# Side-chain swaps in a minibinder against a DUF3077 protein

The target is a DUF3077 domain-containing protein from an unclassified Pseudomonas: MPKSNLALAGLPIGLPDNVYATWVAVLADIQSTGDARHAAERYQFLCGFAQALVDAHMVNETGYADMRTKLLATWADTVNRVAQDAEDSIVPIDHTSRS

The starting binder is a 73-residue miniprotein: DFYLFEELTELLLEFFKLIRKAKKLKKEGKKDEAEKVKDDIIEVMKEEKELSKKVGMDGLFELMMNAFLKVFD

The site is helical, spanning target residues A36 to Q44 and R68 to E87. The binder meets it with helix 1, a loop and helix 3. Every structure and outcome here comes from computation, not lab measurement.

## Trial 1

Swapping F to L at position 16 is predicted to decrease affinity sharply. In helix 1, the binder's F16 lies against target A76, V79 and N80. With leucine the complex cannot be placed reliably, suggesting that greasiness alone cannot replace a flat ring.

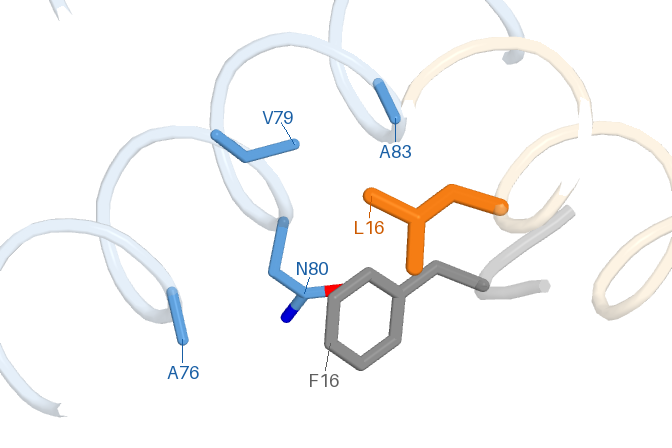
F to L at position 16 beside target A76, V79 and N80, with the old side chain gray, the new one orange and target residues blue. In every panel, a dashed line is a polar contact in that particular model; the text follows the consensus of the predictions, so the two can differ.

## Trial 2

F to M at position 16 seems to hurt predicted binding badly. Methionine is longer and more flexible than leucine, yet it too leaves the binding mode uncertain. The ring again looks like the missing ingredient.

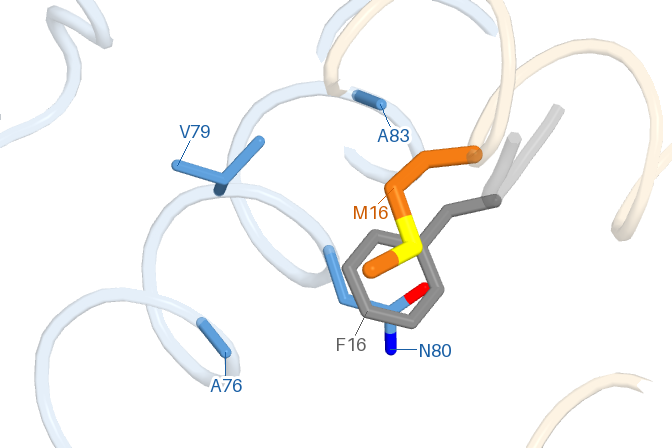
F to M at position 16 near target A76, V79 and N80.

## Trial 3

With T to S at position 9, the binder is expected to bind less readily. Its helix 1 threonine touches target A36 and W75, while the serine variant has no dependable placement. The lost methyl group may have supplied useful packing.

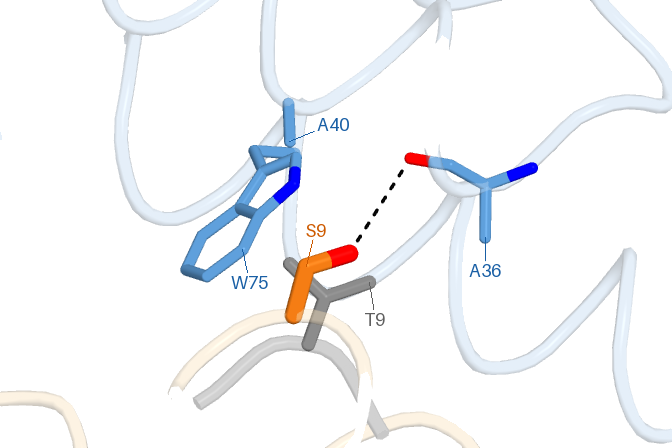
T to S at position 9 near target A36, A40 and W75.

## Trial 4

Versus the best design so far, L to Q at position 12 gives a weaker predicted binder. In helix 1, the leucine rests on target W75, A76 and V79. Glutamine leaves the docking unresolved, plausibly because this nonpolar patch offers its amide few partners.

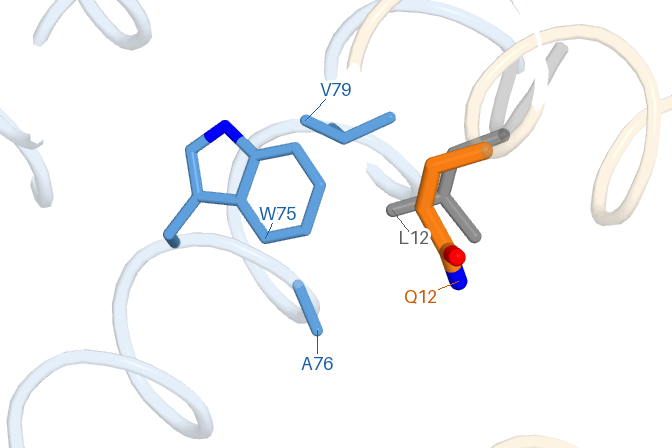
L to Q at position 12 near target W75, A76 and V79.

## Trial 5

In a word, the prediction for L to F at position 63 is worse. The leucine reaches target A76 from helix 3, and phenylalanine yields no trustworthy arrangement. The ring may be too bulky here.

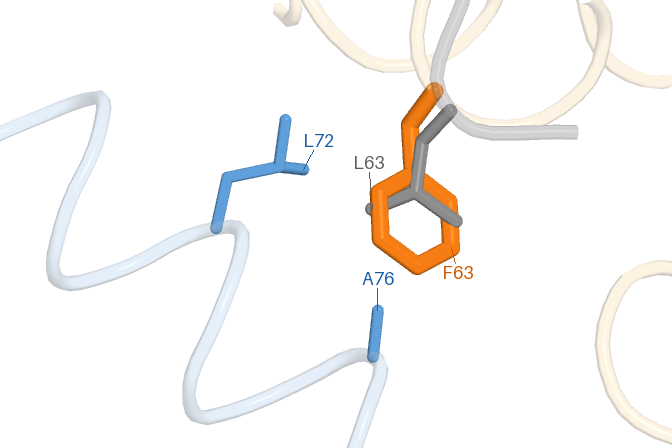
L to F at position 63 near target L72 and A76.

## Trial 6

Swapping L to W at position 13 leaves predicted affinity about the same. The helix 1 leucine touches target A36, V79, V82 and A83. Tryptophan trades V79 for A86, so there appears to be room for bulk. Leucine stays.

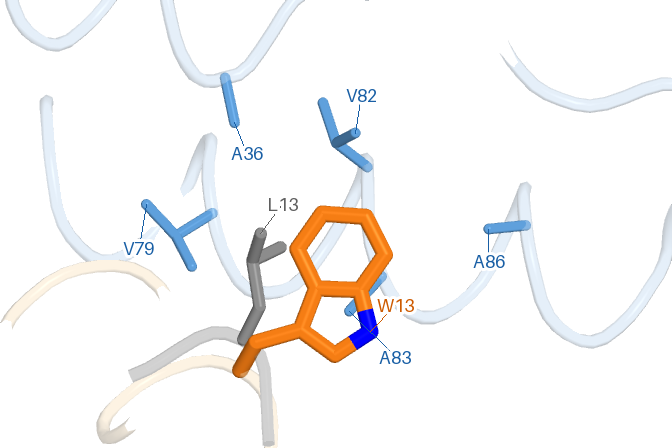
L to W at position 13 near target V79, V82, A83 and A86.

## Trial 7

L to Y at position 13 seems not to matter for predicted binding. Tyrosine keeps only target V82 and A83, while the binder's L63 picks up target L72. Position 13 looks forgiving, and the starting design remains the best design so far.

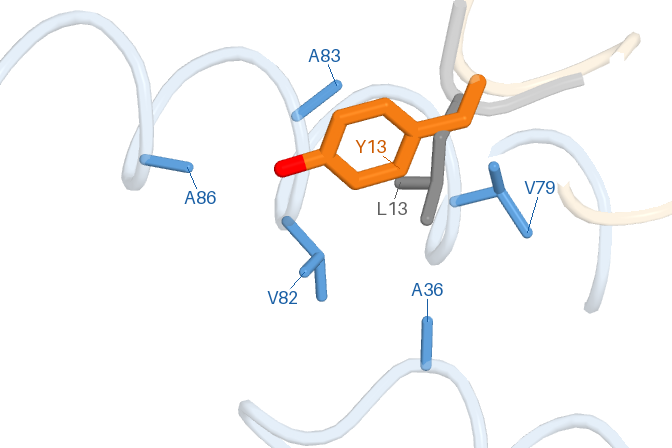
L to Y at position 13 near target A36, V79, V82 and A83.

## Trial 8

With F to M at position 5, the binder is expected to bind far more readily. Both residues reach from helix 1 to target A40, Y43, Q44 and W75. Elsewhere, binder F2 gains target A40, binder T9 loses target W75, and binder L13 loses target A36. A flexible chain may fit this pocket more comfortably than a rigid ring. This becomes the best design so far.

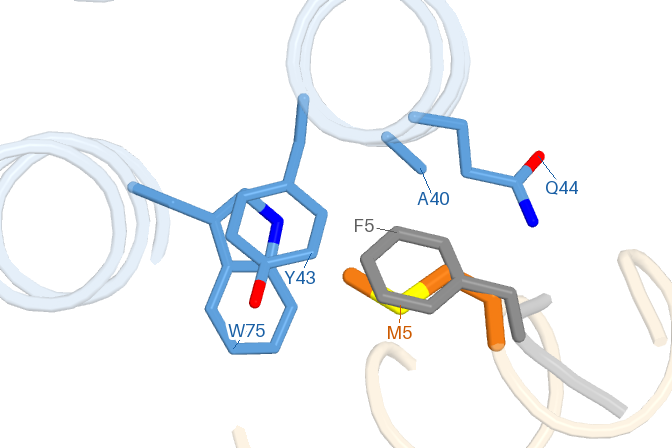
F to M at position 5 among target A40, Y43, Q44 and W75.

## Trial 9

Against that design, L to M at position 60 gives a much weaker predicted binder. Either helix 3 residue touches target L72 and W75. However, binder F2 loses target A40 and E41, while binder L13 and R20 gain target A36 and A83, respectively. Perhaps leucine's branched shape seats the whole binder better.

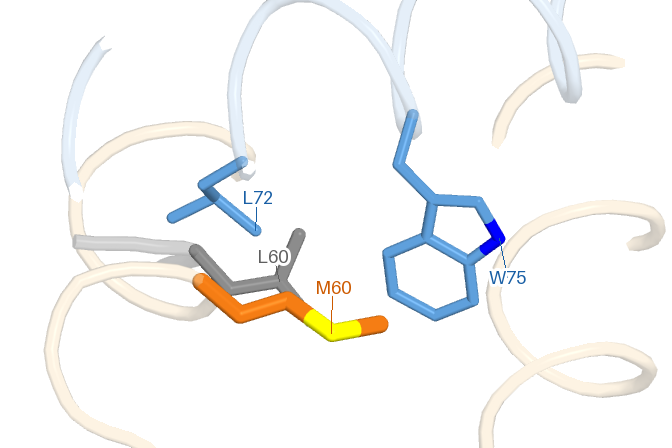
L to M at position 60 near target L72 and W75.

## Trial 10

I'd sum up the prediction for G to D at position 59 as neutral. Both residues only graze target L72 from helix 3, and binder L13 regains target A36. The charge is probably too peripheral to matter, and glycine stays.

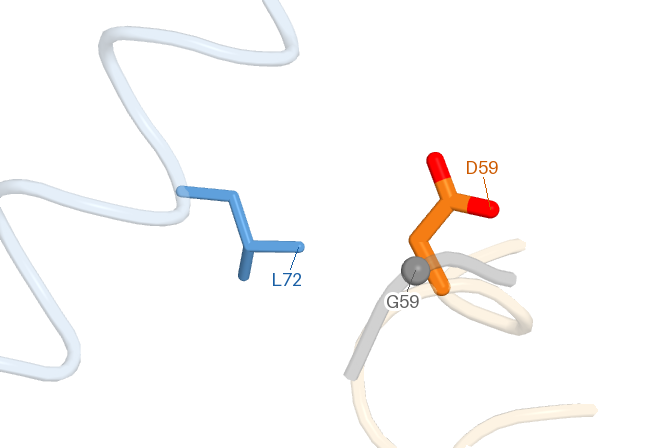
G to D at position 59 near target L72.

## Trial 11

Swapping M to W at position 57 greatly decreases predicted affinity. This loop methionine now spans target Y43, L72 and W75. Tryptophan keeps only Y43, and binder F2 loses target A40. The large ring probably cannot settle where the slender chain does.

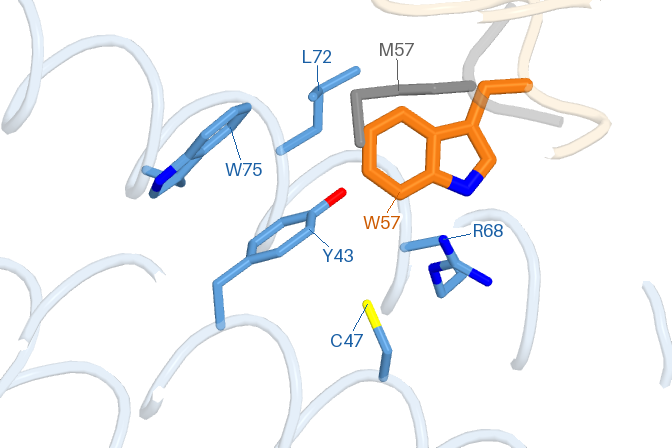
M to W at position 57 near target Y43, R68, L72 and W75.

## Trial 12

F to L at position 16, now alongside M5, seems very harmful to predicted binding. The phenylalanine's contacts with target V79 and N80 give way to an uncertain complex. The improvement at position 5 apparently cannot make up for losing the ring.

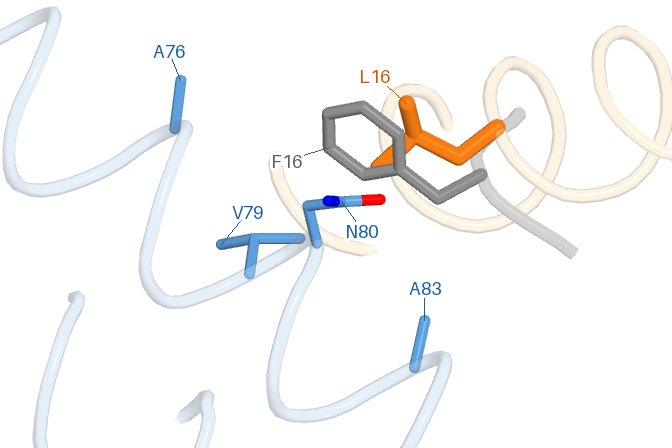
F to L at position 16 near target V79, N80 and A83.

## Trial 13

With F to Y at position 16, the binder is expected to bind more readily. Tyrosine keeps the ring and the same partners, target V79 and N80. Its hydroxyl might suit the polar surroundings of N80, though no new hydrogen bond appears. The best design so far now carries M5 and Y16.

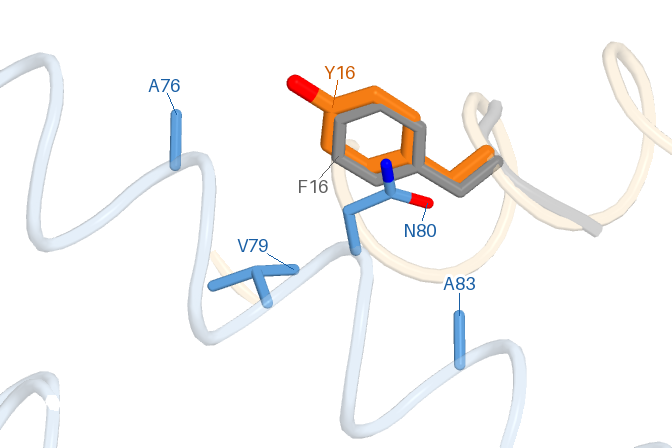
F to Y at position 16 near target A76, V79, N80 and A83.

## Trial 14

K to R at position 24 probably gives an equally good binder, going by the prediction. Neither helix 1 residue keeps steady contact with the target. Binder R20 forms a salt bridge with target E87, without apparent benefit, so lysine stays.

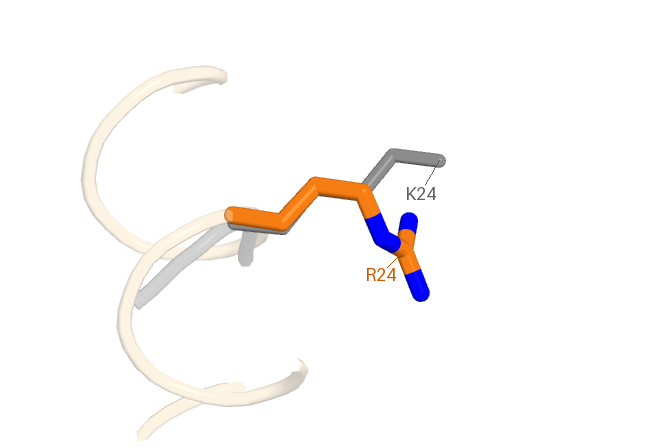
K to R at position 24, with no target residue close enough to draw.

## Trial 15

My summary of L to P at position 63 is much worse, as modelled. Leucine touches target A76, whereas the proline variant has no reliable docking. Proline lacks a backbone NH and likely distorts helix 3. Together with the phenylalanine result, this suggests a position particular about shape.

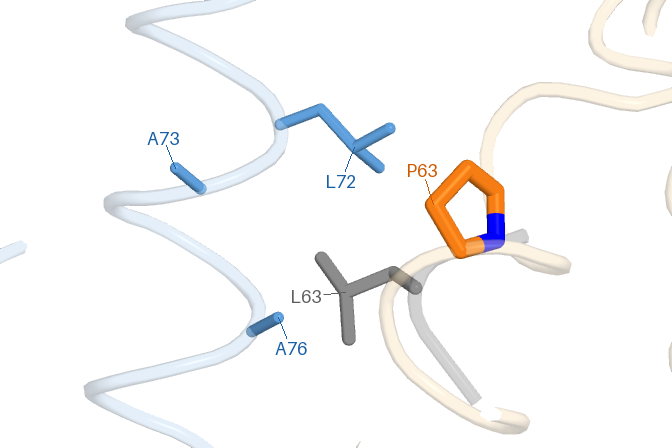
L to P at position 63, overlaid on the earlier design's pose, near target L72, A73 and A76.

## Trial 16

Swapping Y to K at position 16 is predicted to cut affinity severely. The ring against target V79 and N80 becomes a flexible, charged chain, and no convincing complex emerges. As with leucine and methionine, losing the aromatic face is the likely cause.

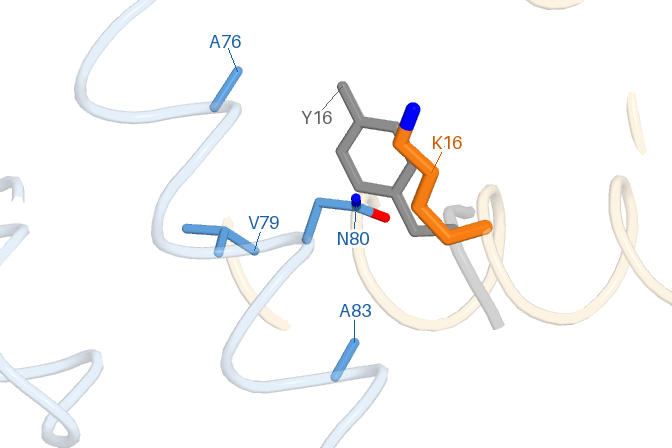
Y to K at position 16 near target V79, N80 and A83.

## Trial 17

M to L at position 5 seems to hurt predicted binding. Leucine keeps target A40 and Q44 but loses Y43 and W75, although binder K17 gains target E87. Since phenylalanine reached those aromatics and still trailed methionine, the pocket may need both reach and flexibility.

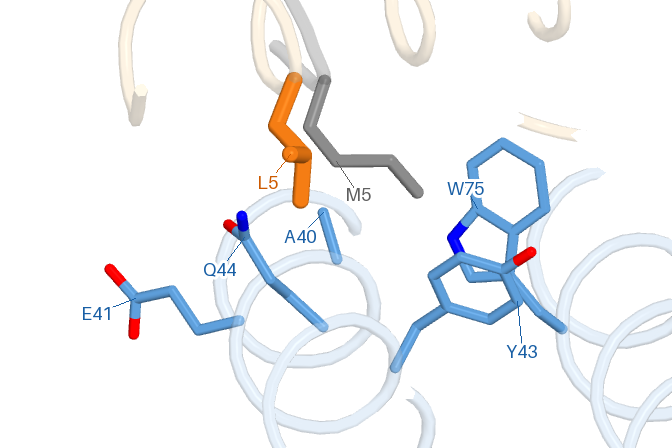
M to L at position 5 near target A40, Y43, Q44 and W75.

## Trial 18

With D to E at position 1, the binder is expected to bind less readily. Both acidic residues, just ahead of helix 1, merely brush target Q44. The contacts do not explain the drop.

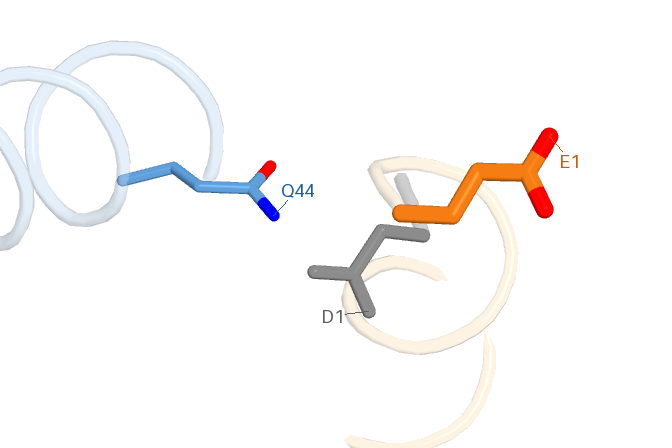
D to E at position 1 near target Q44.

## Trial 19

Compared with the best design so far, D to Y at position 1 gives a weaker predicted binder. The faint contact with target Q44 disappears, and binder F2 loses target A40 and E41. Binder R20 gains target A83 and a salt bridge with target E87. Aspartate often caps the start of a helix better than glutamate or tyrosine, which could explain both results here.

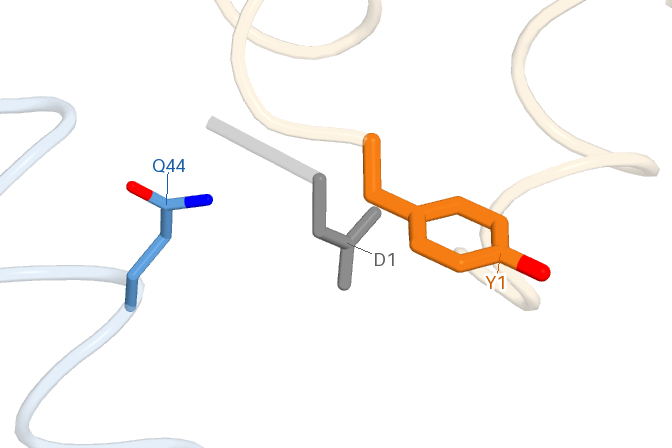
D to Y at position 1 near target Q44.

## What this target wants

The best design overall comes from trial 13, with F to M at position 5 and F to Y at position 16: DFYLMEELTELLLEFYKLIRKAKKLKKEGKKDEAEKVKDDIIEVMKEEKELSKKVGMDGLFELMMNAFLKVFD

Its interface is modelled with confidence, and it is predicted to bind far better than the start.

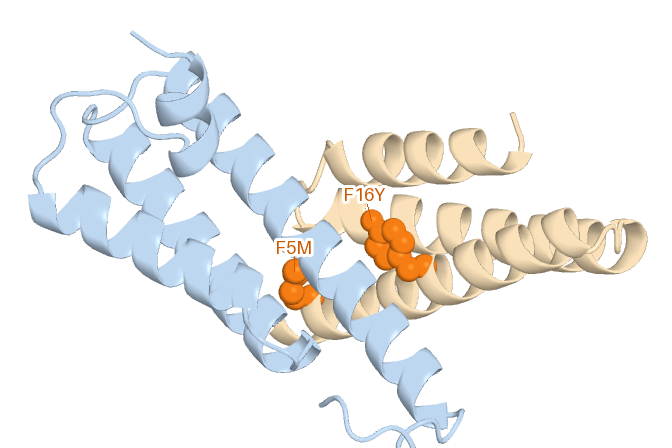
The final complex, with the target pale blue, the binder pale orange and the changed side chains as orange spheres.

The predictions favor a mostly nonpolar face fitted around target W75, which binder M5, L12, M57 and L60 all touch. They prefer flexible methionine at positions 5 and 57, both also reaching target Y43, and leucine at 12, 60 and 63. Position 16 needs an aromatic ring against target V79 and N80, with tyrosine the best tried. Binder F2 and R20 flank this core but were never swapped. Keep D1 and T9, while positions 13, 24 and 59 tolerate the swaps tried.

The predictions argue against losing the ring at 16, a polar residue at 12, bulky rings at 57 or 63, and proline at 63. Even mild swaps, such as leucine at 5 or methionine at 60, can cost predicted affinity, so match the shape as well as the chemistry.